# Mutating a nanobody against an SCP-like extracellular protein

The target was an SCP-like extracellular protein from Pseudonocardiaceae, possibly a single domain of it.

Target sequence: MKTGYSDRTDQEFLTSMVDSINQHRAKHGVPPVVLDQQLVDYAKSRAEHVADKGALVHDGTGGYGENLYSSSSSEPVQGPATAASDAWYAEIKYYNYETFASNDPKKAIGHFTQLVWKDSTKIGAGRVCGSADNTWHDTYIAVNFSSAGNMSGAYKDNVLPPAQ

Starting nanobody: EVQLVESGGGVVQPGGSLRLSCAASGFTVSDYAMYWYRQAAGIERELIASIFRSGLIIYVDSVKGRFTISRDNSENTMYLQMNSLRAEDTGLYYCASYEVGRPLDSSGELYWGQGTLVTVSS

Structure prediction before any mutation:
Amino acid sequence: MKTGYSDRTDQEFLTSMVDSINQHRAKHGVPPVVLDQQLVDYAKSRAEHVADKGALVHDGTGGYGENLYSSSSSEPVQGPATAASDAWYAEIKYYNYETFASNDPKKAIGHFTQLVWKDSTKIGAGRVCGSADNTWHDTYIAVNFSSAGNMSGAYKDNVLPPAQ
Amino acid sequence: EVQLVESGGGVVQPGGSLRLSCAASGFTVSDYAMYWYRQAAGIERELIASIFRSGLIIYVDSVKGRFTISRDNSENTMYLQMNSLRAEDTGLYYCASYEVGRPLDSSGELYWGQGTLVTVSS
């Protein structure tokens, strides 16, 4: 872990993350996910890795689905779980349920589709916070999903439309 | 020990009403997200209603406006009030609760009741 950064994955963060993800999943009528300790351990290592790189790269080898998030603040705050999950879910506005792709090729939808992927049943989450210069306070969040979502040919059965 | 026991199922005519109960023990109903599922014959269970720790309630479209989820901490019970029942509402109704992990182990569990049968027929 690079200097000035540390693991900030506590029980409140994990509880908030699973609650937020399961609220989004409930809007789509898909079952809640459950926390898995091995996935928590993996996601913590992923958050550390992307914090060390200073970049959100999907270079893990675990075979899990993965959503990554980062933020910076001039205040010494730790980014909450809901900042990540809500940003990921907001991609719903670009998702086309007929083509299983983005309505705008410049707009990602893969964080949303993984978040609500019906066949993903387990998650783990990790958070690293810190500052290199005590001016900007960074948060890095990783969530890993099992089974992995975003499988070609499986979008129709796994990404269900939301209830109105 | 966490236990969930559903009751209140029965036979009703189309347009009728039933109130299902999910009595909980081993935890307080307001401390966890709780869910109602139903299962028609030959079909996998479907989530129909959710109530979260914050009190946020979410319904699927097929029951919205007809079903009402609630909970009562004094009775430690979650309820499903089902109005304007239709033949397609026939099935086995389950409640479920999600318990977030304990100290020293972050793994969570989904607990299920045994189910209560609802039959809507003329």

The site combined a helical face (Q11 to K27), the following stretch (G29 to Q37), K118 and the C-terminal tail. Numbering is sequential along each chain and follows no antibody scheme. All structures and binding outcomes here were predicted computationally, not measured.

## Design 1: F to Y at position 52, S to L at position 54

Mutating F to Y at position 52 and S to L at position 54, both in CDR2, made the modelled interface deteriorate sharply from the start. F52 had rested against target N22, Q23 and A26, while S54 only grazed Q23. The mutant could not be placed reliably. Extra bulk may have crowded the helix, but neither mutation was tested alone.

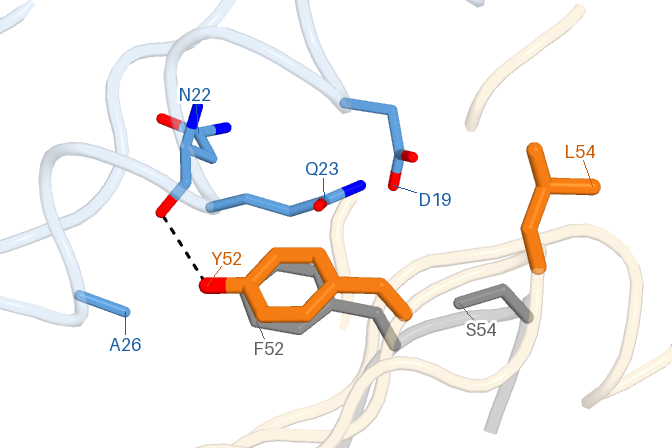
Mutations at positions 52 (F to Y) and 54 (S to L), with old side chains gray, new ones orange and target D19, N22, Q23 and A26 blue. Here and below, any dashes link polar atoms that lie close in one sampled model; the text follows the consensus of the predictions, so the two can differ.

## Design 2: D to G at position 105, S to R at position 106

In CDR3, D to G at position 105 with S to R at position 106 was predicted to be beneficial, and both were carried forward. S106's hydrogen bonds to target Q37 disappeared, but G105 bonded to Q37 through its backbone, where D105 had hardly made contact. Glycine's flexibility may have helped the loop settle, although the pair also made it more positive.

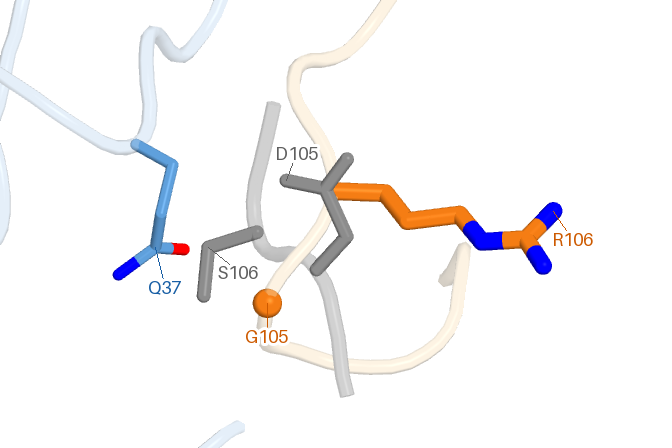
Positions 105 (D to G) and 106 (S to R) near target Q37, with the old binder overlaid on the new pose.

## Design 3: S to G at position 50

With S to G at position 50, predicted affinity was lower than for the best design so far. This CDR2 serine had brushed target A26, whereas glycine held no steady contact. Removing the side chain perhaps left a gap or loosened the strand.

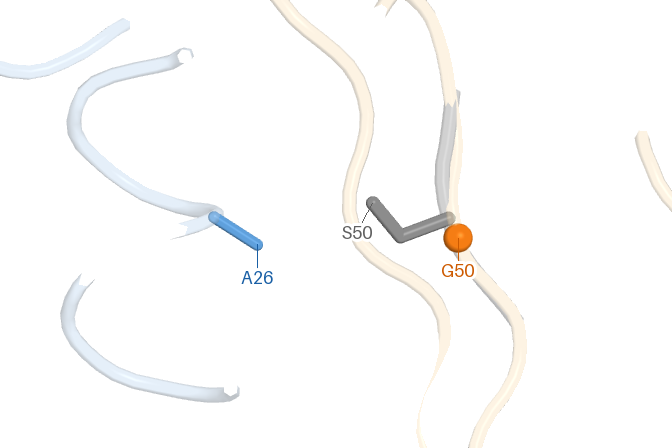
S to G at position 50, beside target A26.

## Design 4: Y to K at position 98

Y to K at position 98, in CDR3, was predicted to be strongly deleterious. The tyrosine had packed against target V18 and V34 and hydrogen-bonded to the L35 backbone. Lysine gave no convincing binding mode, plausibly because a flexible, charged chain suited those hydrophobic valines poorly.

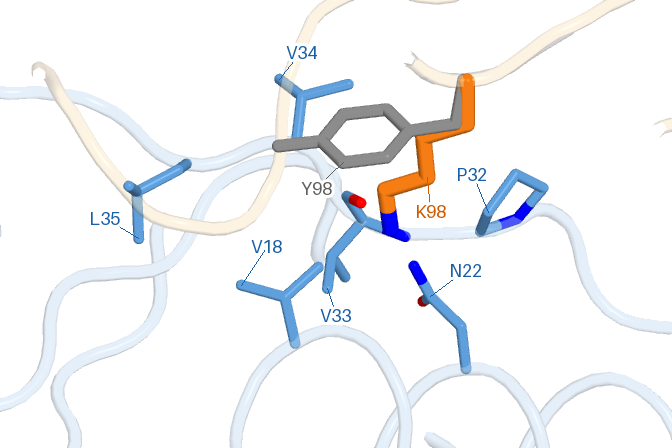
Y to K at position 98, overlaid on the earlier pose near target V18, V34 and L35.

## Design 5: S to D at position 50, L to I at position 56

Combining S to D at position 50 with L to I at position 56 gave much lower predicted affinity. S50 had lightly touched target A26 and L56 had leaned on Q23, but the mutant's placement was uncertain. Burying a carboxylate beside alanine could be costly, though isoleucine's different branching may also have mattered.

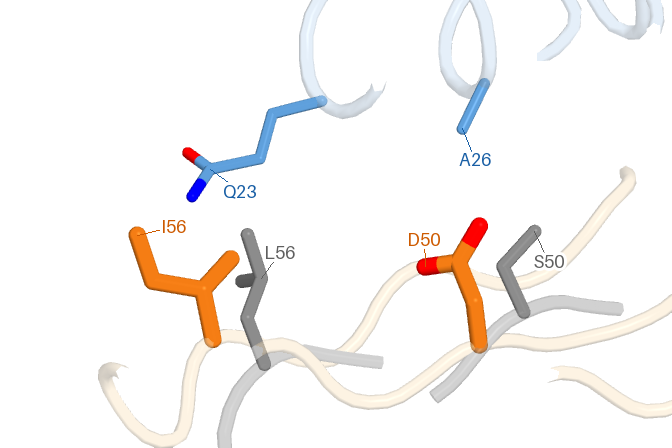
Positions 50 (S to D) and 56 (L to I), with target Q23 and A26.

## Design 6: Y to F at position 98

The modelled interface deteriorated severely with Y to F at position 98, leaving no dependable pose. Phenylalanine kept the ring that had covered target V18 and V34 but lacked the hydroxyl. That suggests the hydroxyl mattered, probably through its hydrogen bond to the target's L35 backbone.

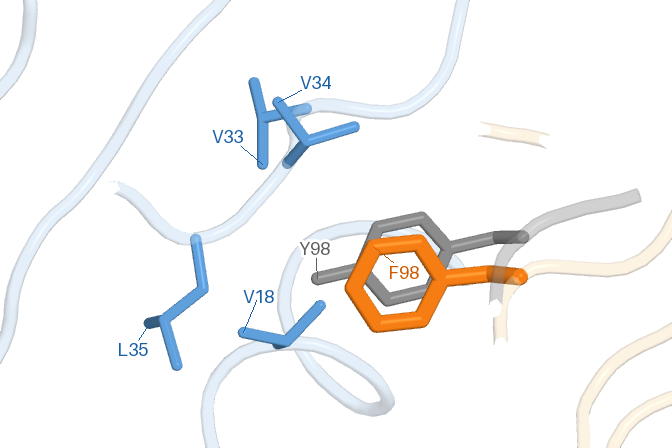
Y to F at position 98, with target V18, V33, V34 and L35.

## Design 7: Y to F at position 59

Y to F at position 59 improved the modelled interface and joined G105 and R106 in the best design so far. Either ring at this CDR2 position only skimmed target A163, so local contacts did not explain the gain. Elsewhere, binder L104 gained a backbone hydrogen bond to target Q11, suggesting an indirect effect.

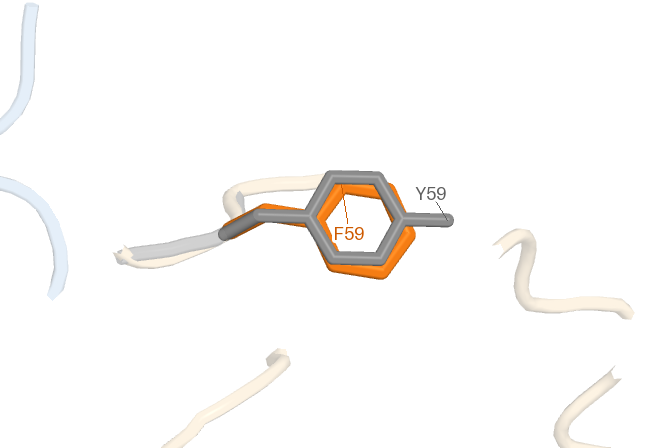
Y to F at position 59, with no target residue close enough to draw.

## Design 8: L to T at position 104

Predicted affinity was far lower after L to T at position 104. This CDR3 residue lost its backbone hydrogen bond to target Q11 and merely grazed Q37. The salt bridge from binder E44 to target K118 also vanished. Beta-branched threonine may have reshaped the loop and shifted the whole nanobody.

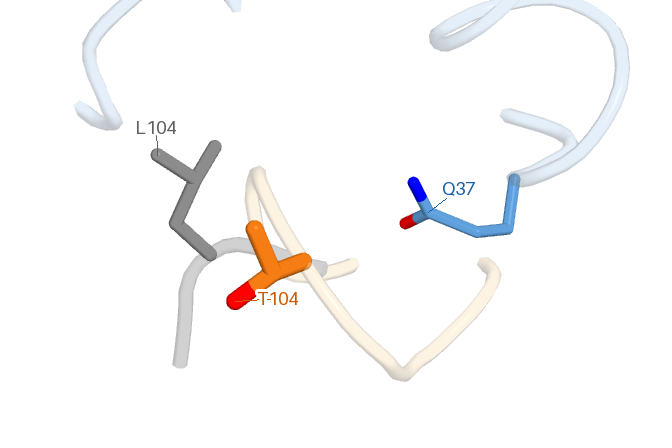
L to T at position 104 near target Q37, with the old binder overlaid on the new pose.

## Design 9: Y to H at position 35, R to Q at position 106

Together, Y to H at position 35 and R to Q at position 106 were predicted to be highly deleterious. In CDR1, histidine still lay against target P32. However, binder residues 105 and 106 lost the backbone hydrogen bonds that both by then made to target Q37, and L104 lost its bond to Q11. New contacts, from binder L47 to target A26 and binder R102 to target Q11 and L35, apparently did not compensate.

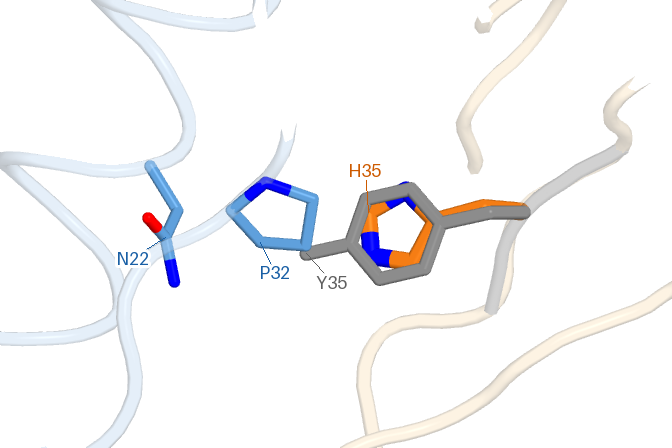
Y to H at position 35, with target N22 and P32.

## Design 10: Y to I at position 35, V to Y at position 100

Y to I at position 35 plus V to Y at position 100 was predicted to be roughly neutral, and neither was kept. Isoleucine preserved the packing on target P32. Y100 retained valine's contacts with target T15 and V18 and added a hydrogen bond to D19.

Binder Y98 switched its hydrogen bond from target L35 to N22. At the target's tail, binder V60 and D61 gained contacts with A163 while K64 let go of Q164. Gains and losses may have cancelled.

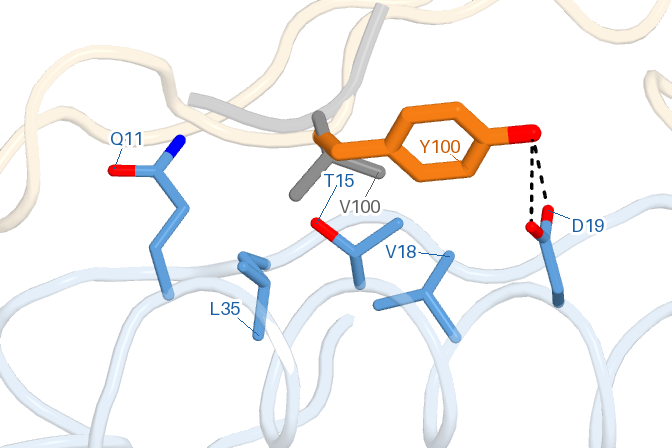
V to Y at position 100, with target T15, V18 and D19.

## Design 11: I to H at position 58, Y to H at position 98

I to H at position 58 with Y to H at position 98 lowered predicted affinity greatly, and no reliable complex emerged. I58 had packed against target Q23, A26 and K27. Histidine is more polar than isoleucine and shorter than tyrosine, so it may have spoiled that packing, failed to reach target L35, or both.

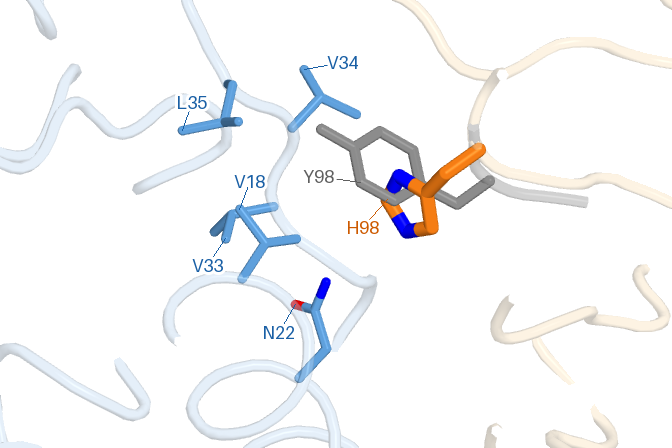
Y to H at position 98, with target V18, N22, V34 and L35.

## Design 12: V to P at position 100, S to N at position 107

The modelled interface improved with V to P at position 100 and S to N at position 107, making this the best design so far. Valine had packed on target T15 and V18, whereas proline scarcely reached T15. N107 kept serine's hydrogen bond to the target's Q37 backbone. These contacts did not explain the improvement. Proline might have stiffened CDR3 usefully, but its effect was not isolated.

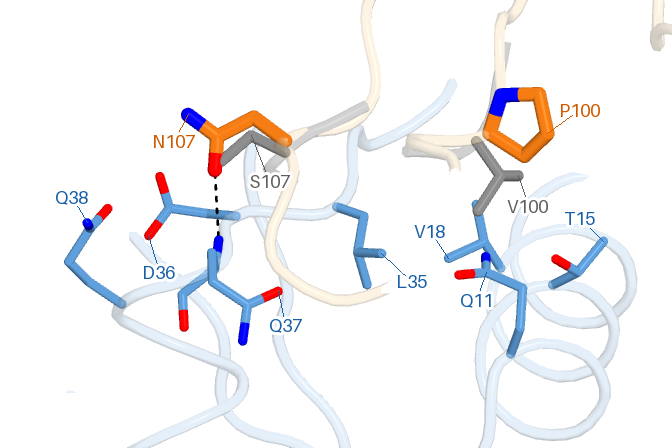
Positions 100 (V to P) and 107 (S to N), with target T15, V18 and Q37.

## Design 13: R to K at position 102, R to N at position 106

R to K at position 102 alongside R to N at position 106 was predicted to be very deleterious. R102 had lain against target Q11, but lysine found no stable partner. Residue 106 stayed marginal to target L35 and Q37. Framework residues E44 and L47 lost their respective contacts with target K118 and G29, hinting at a wider shift.

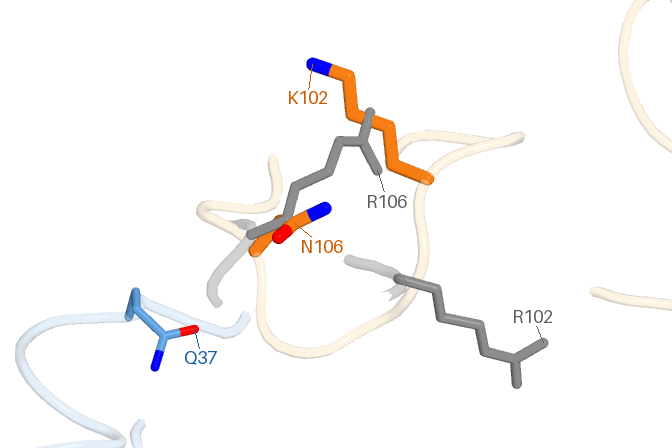
Positions 102 (R to K) and 106 (R to N) near target Q37, with the old binder overlaid on the new pose.

## Design 14: F to D at position 52, L to R at position 56

Predicted affinity fell steeply with F to D at position 52 and L to R at position 56. Both original side chains had packed around target Q23, and the mutant had no trustworthy pose. Charged groups were probably poor substitutes for that nonpolar cover.

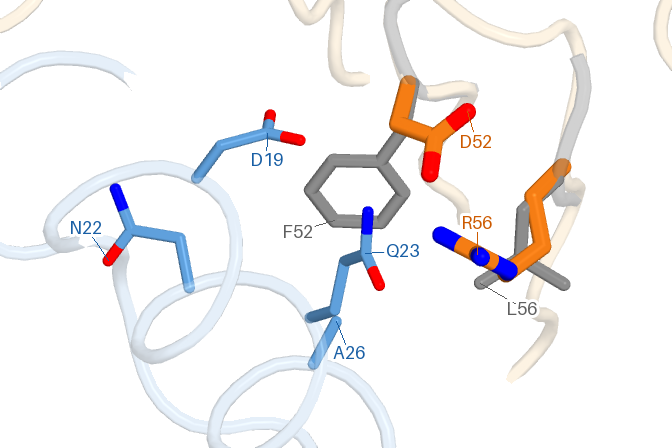
Positions 52 (F to D) and 56 (L to R), overlaid on the earlier pose near target N22, Q23 and A26.

## Design 15: F to L at position 52, G to V at position 108

With F to L at position 52 and G to V at position 108, the modelled interface deteriorated drastically, and the nanobody's placement became uncertain. Leucine offered less surface than F52 to target N22, Q23 and A26. Valine may also have distorted the backbone through which G108 had hydrogen-bonded to target L35. Either could have been responsible.

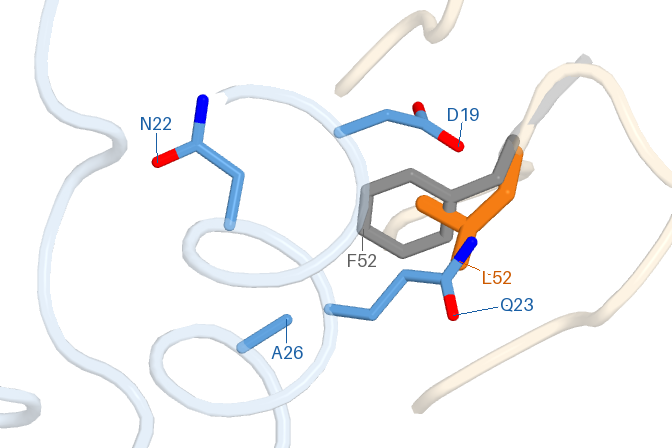
F to L at position 52, overlaid on the earlier pose near target N22, Q23 and A26.

## The final design and what the target wants

Design 12 was the best overall, with much higher predicted affinity than the start and a confidently modelled interface. Its new residues were F59, P100, G105, R106 and N107.

Final sequence: EVQLVESGGGVVQPGGSLRLSCAASGFTVSDYAMYWYRQAAGIERELIASIFRSGLIIFVDSVKGRFTISRDNSENTMYLQMNSLRAEDTGLYYCASYEPGRPLGRNGELYWGQGTLVTVSS

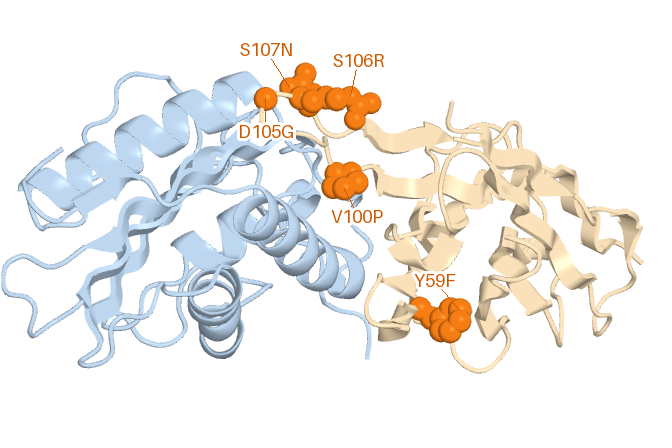
The final complex, with the target pale blue, the binder pale orange and mutated side chains as orange spheres.

The predictions favored tyrosine at binder position 98, with a ring for target V18 and V34 and a hydroxyl for hydrogen bonding. Against the target helix, they favored hydrophobic F52, L56 and I58, with serine at position 50. Binder Y35 and L110 covered target P32, and salt bridges joined binder R53 and E44 to target D19 and K118.

In CDR3, the favored loop offered backbone hydrogen bonds from G101 and L104 to target Q11, from G105 to Q37 and from G108 to L35, while R102 packed against Q11. The predictions argued against replacing Y98 or losing those loop contacts and, with only paired mutations as evidence, against altering CDR2's hydrophobic patch. The predicted gains came from mutations around this core that left it intact.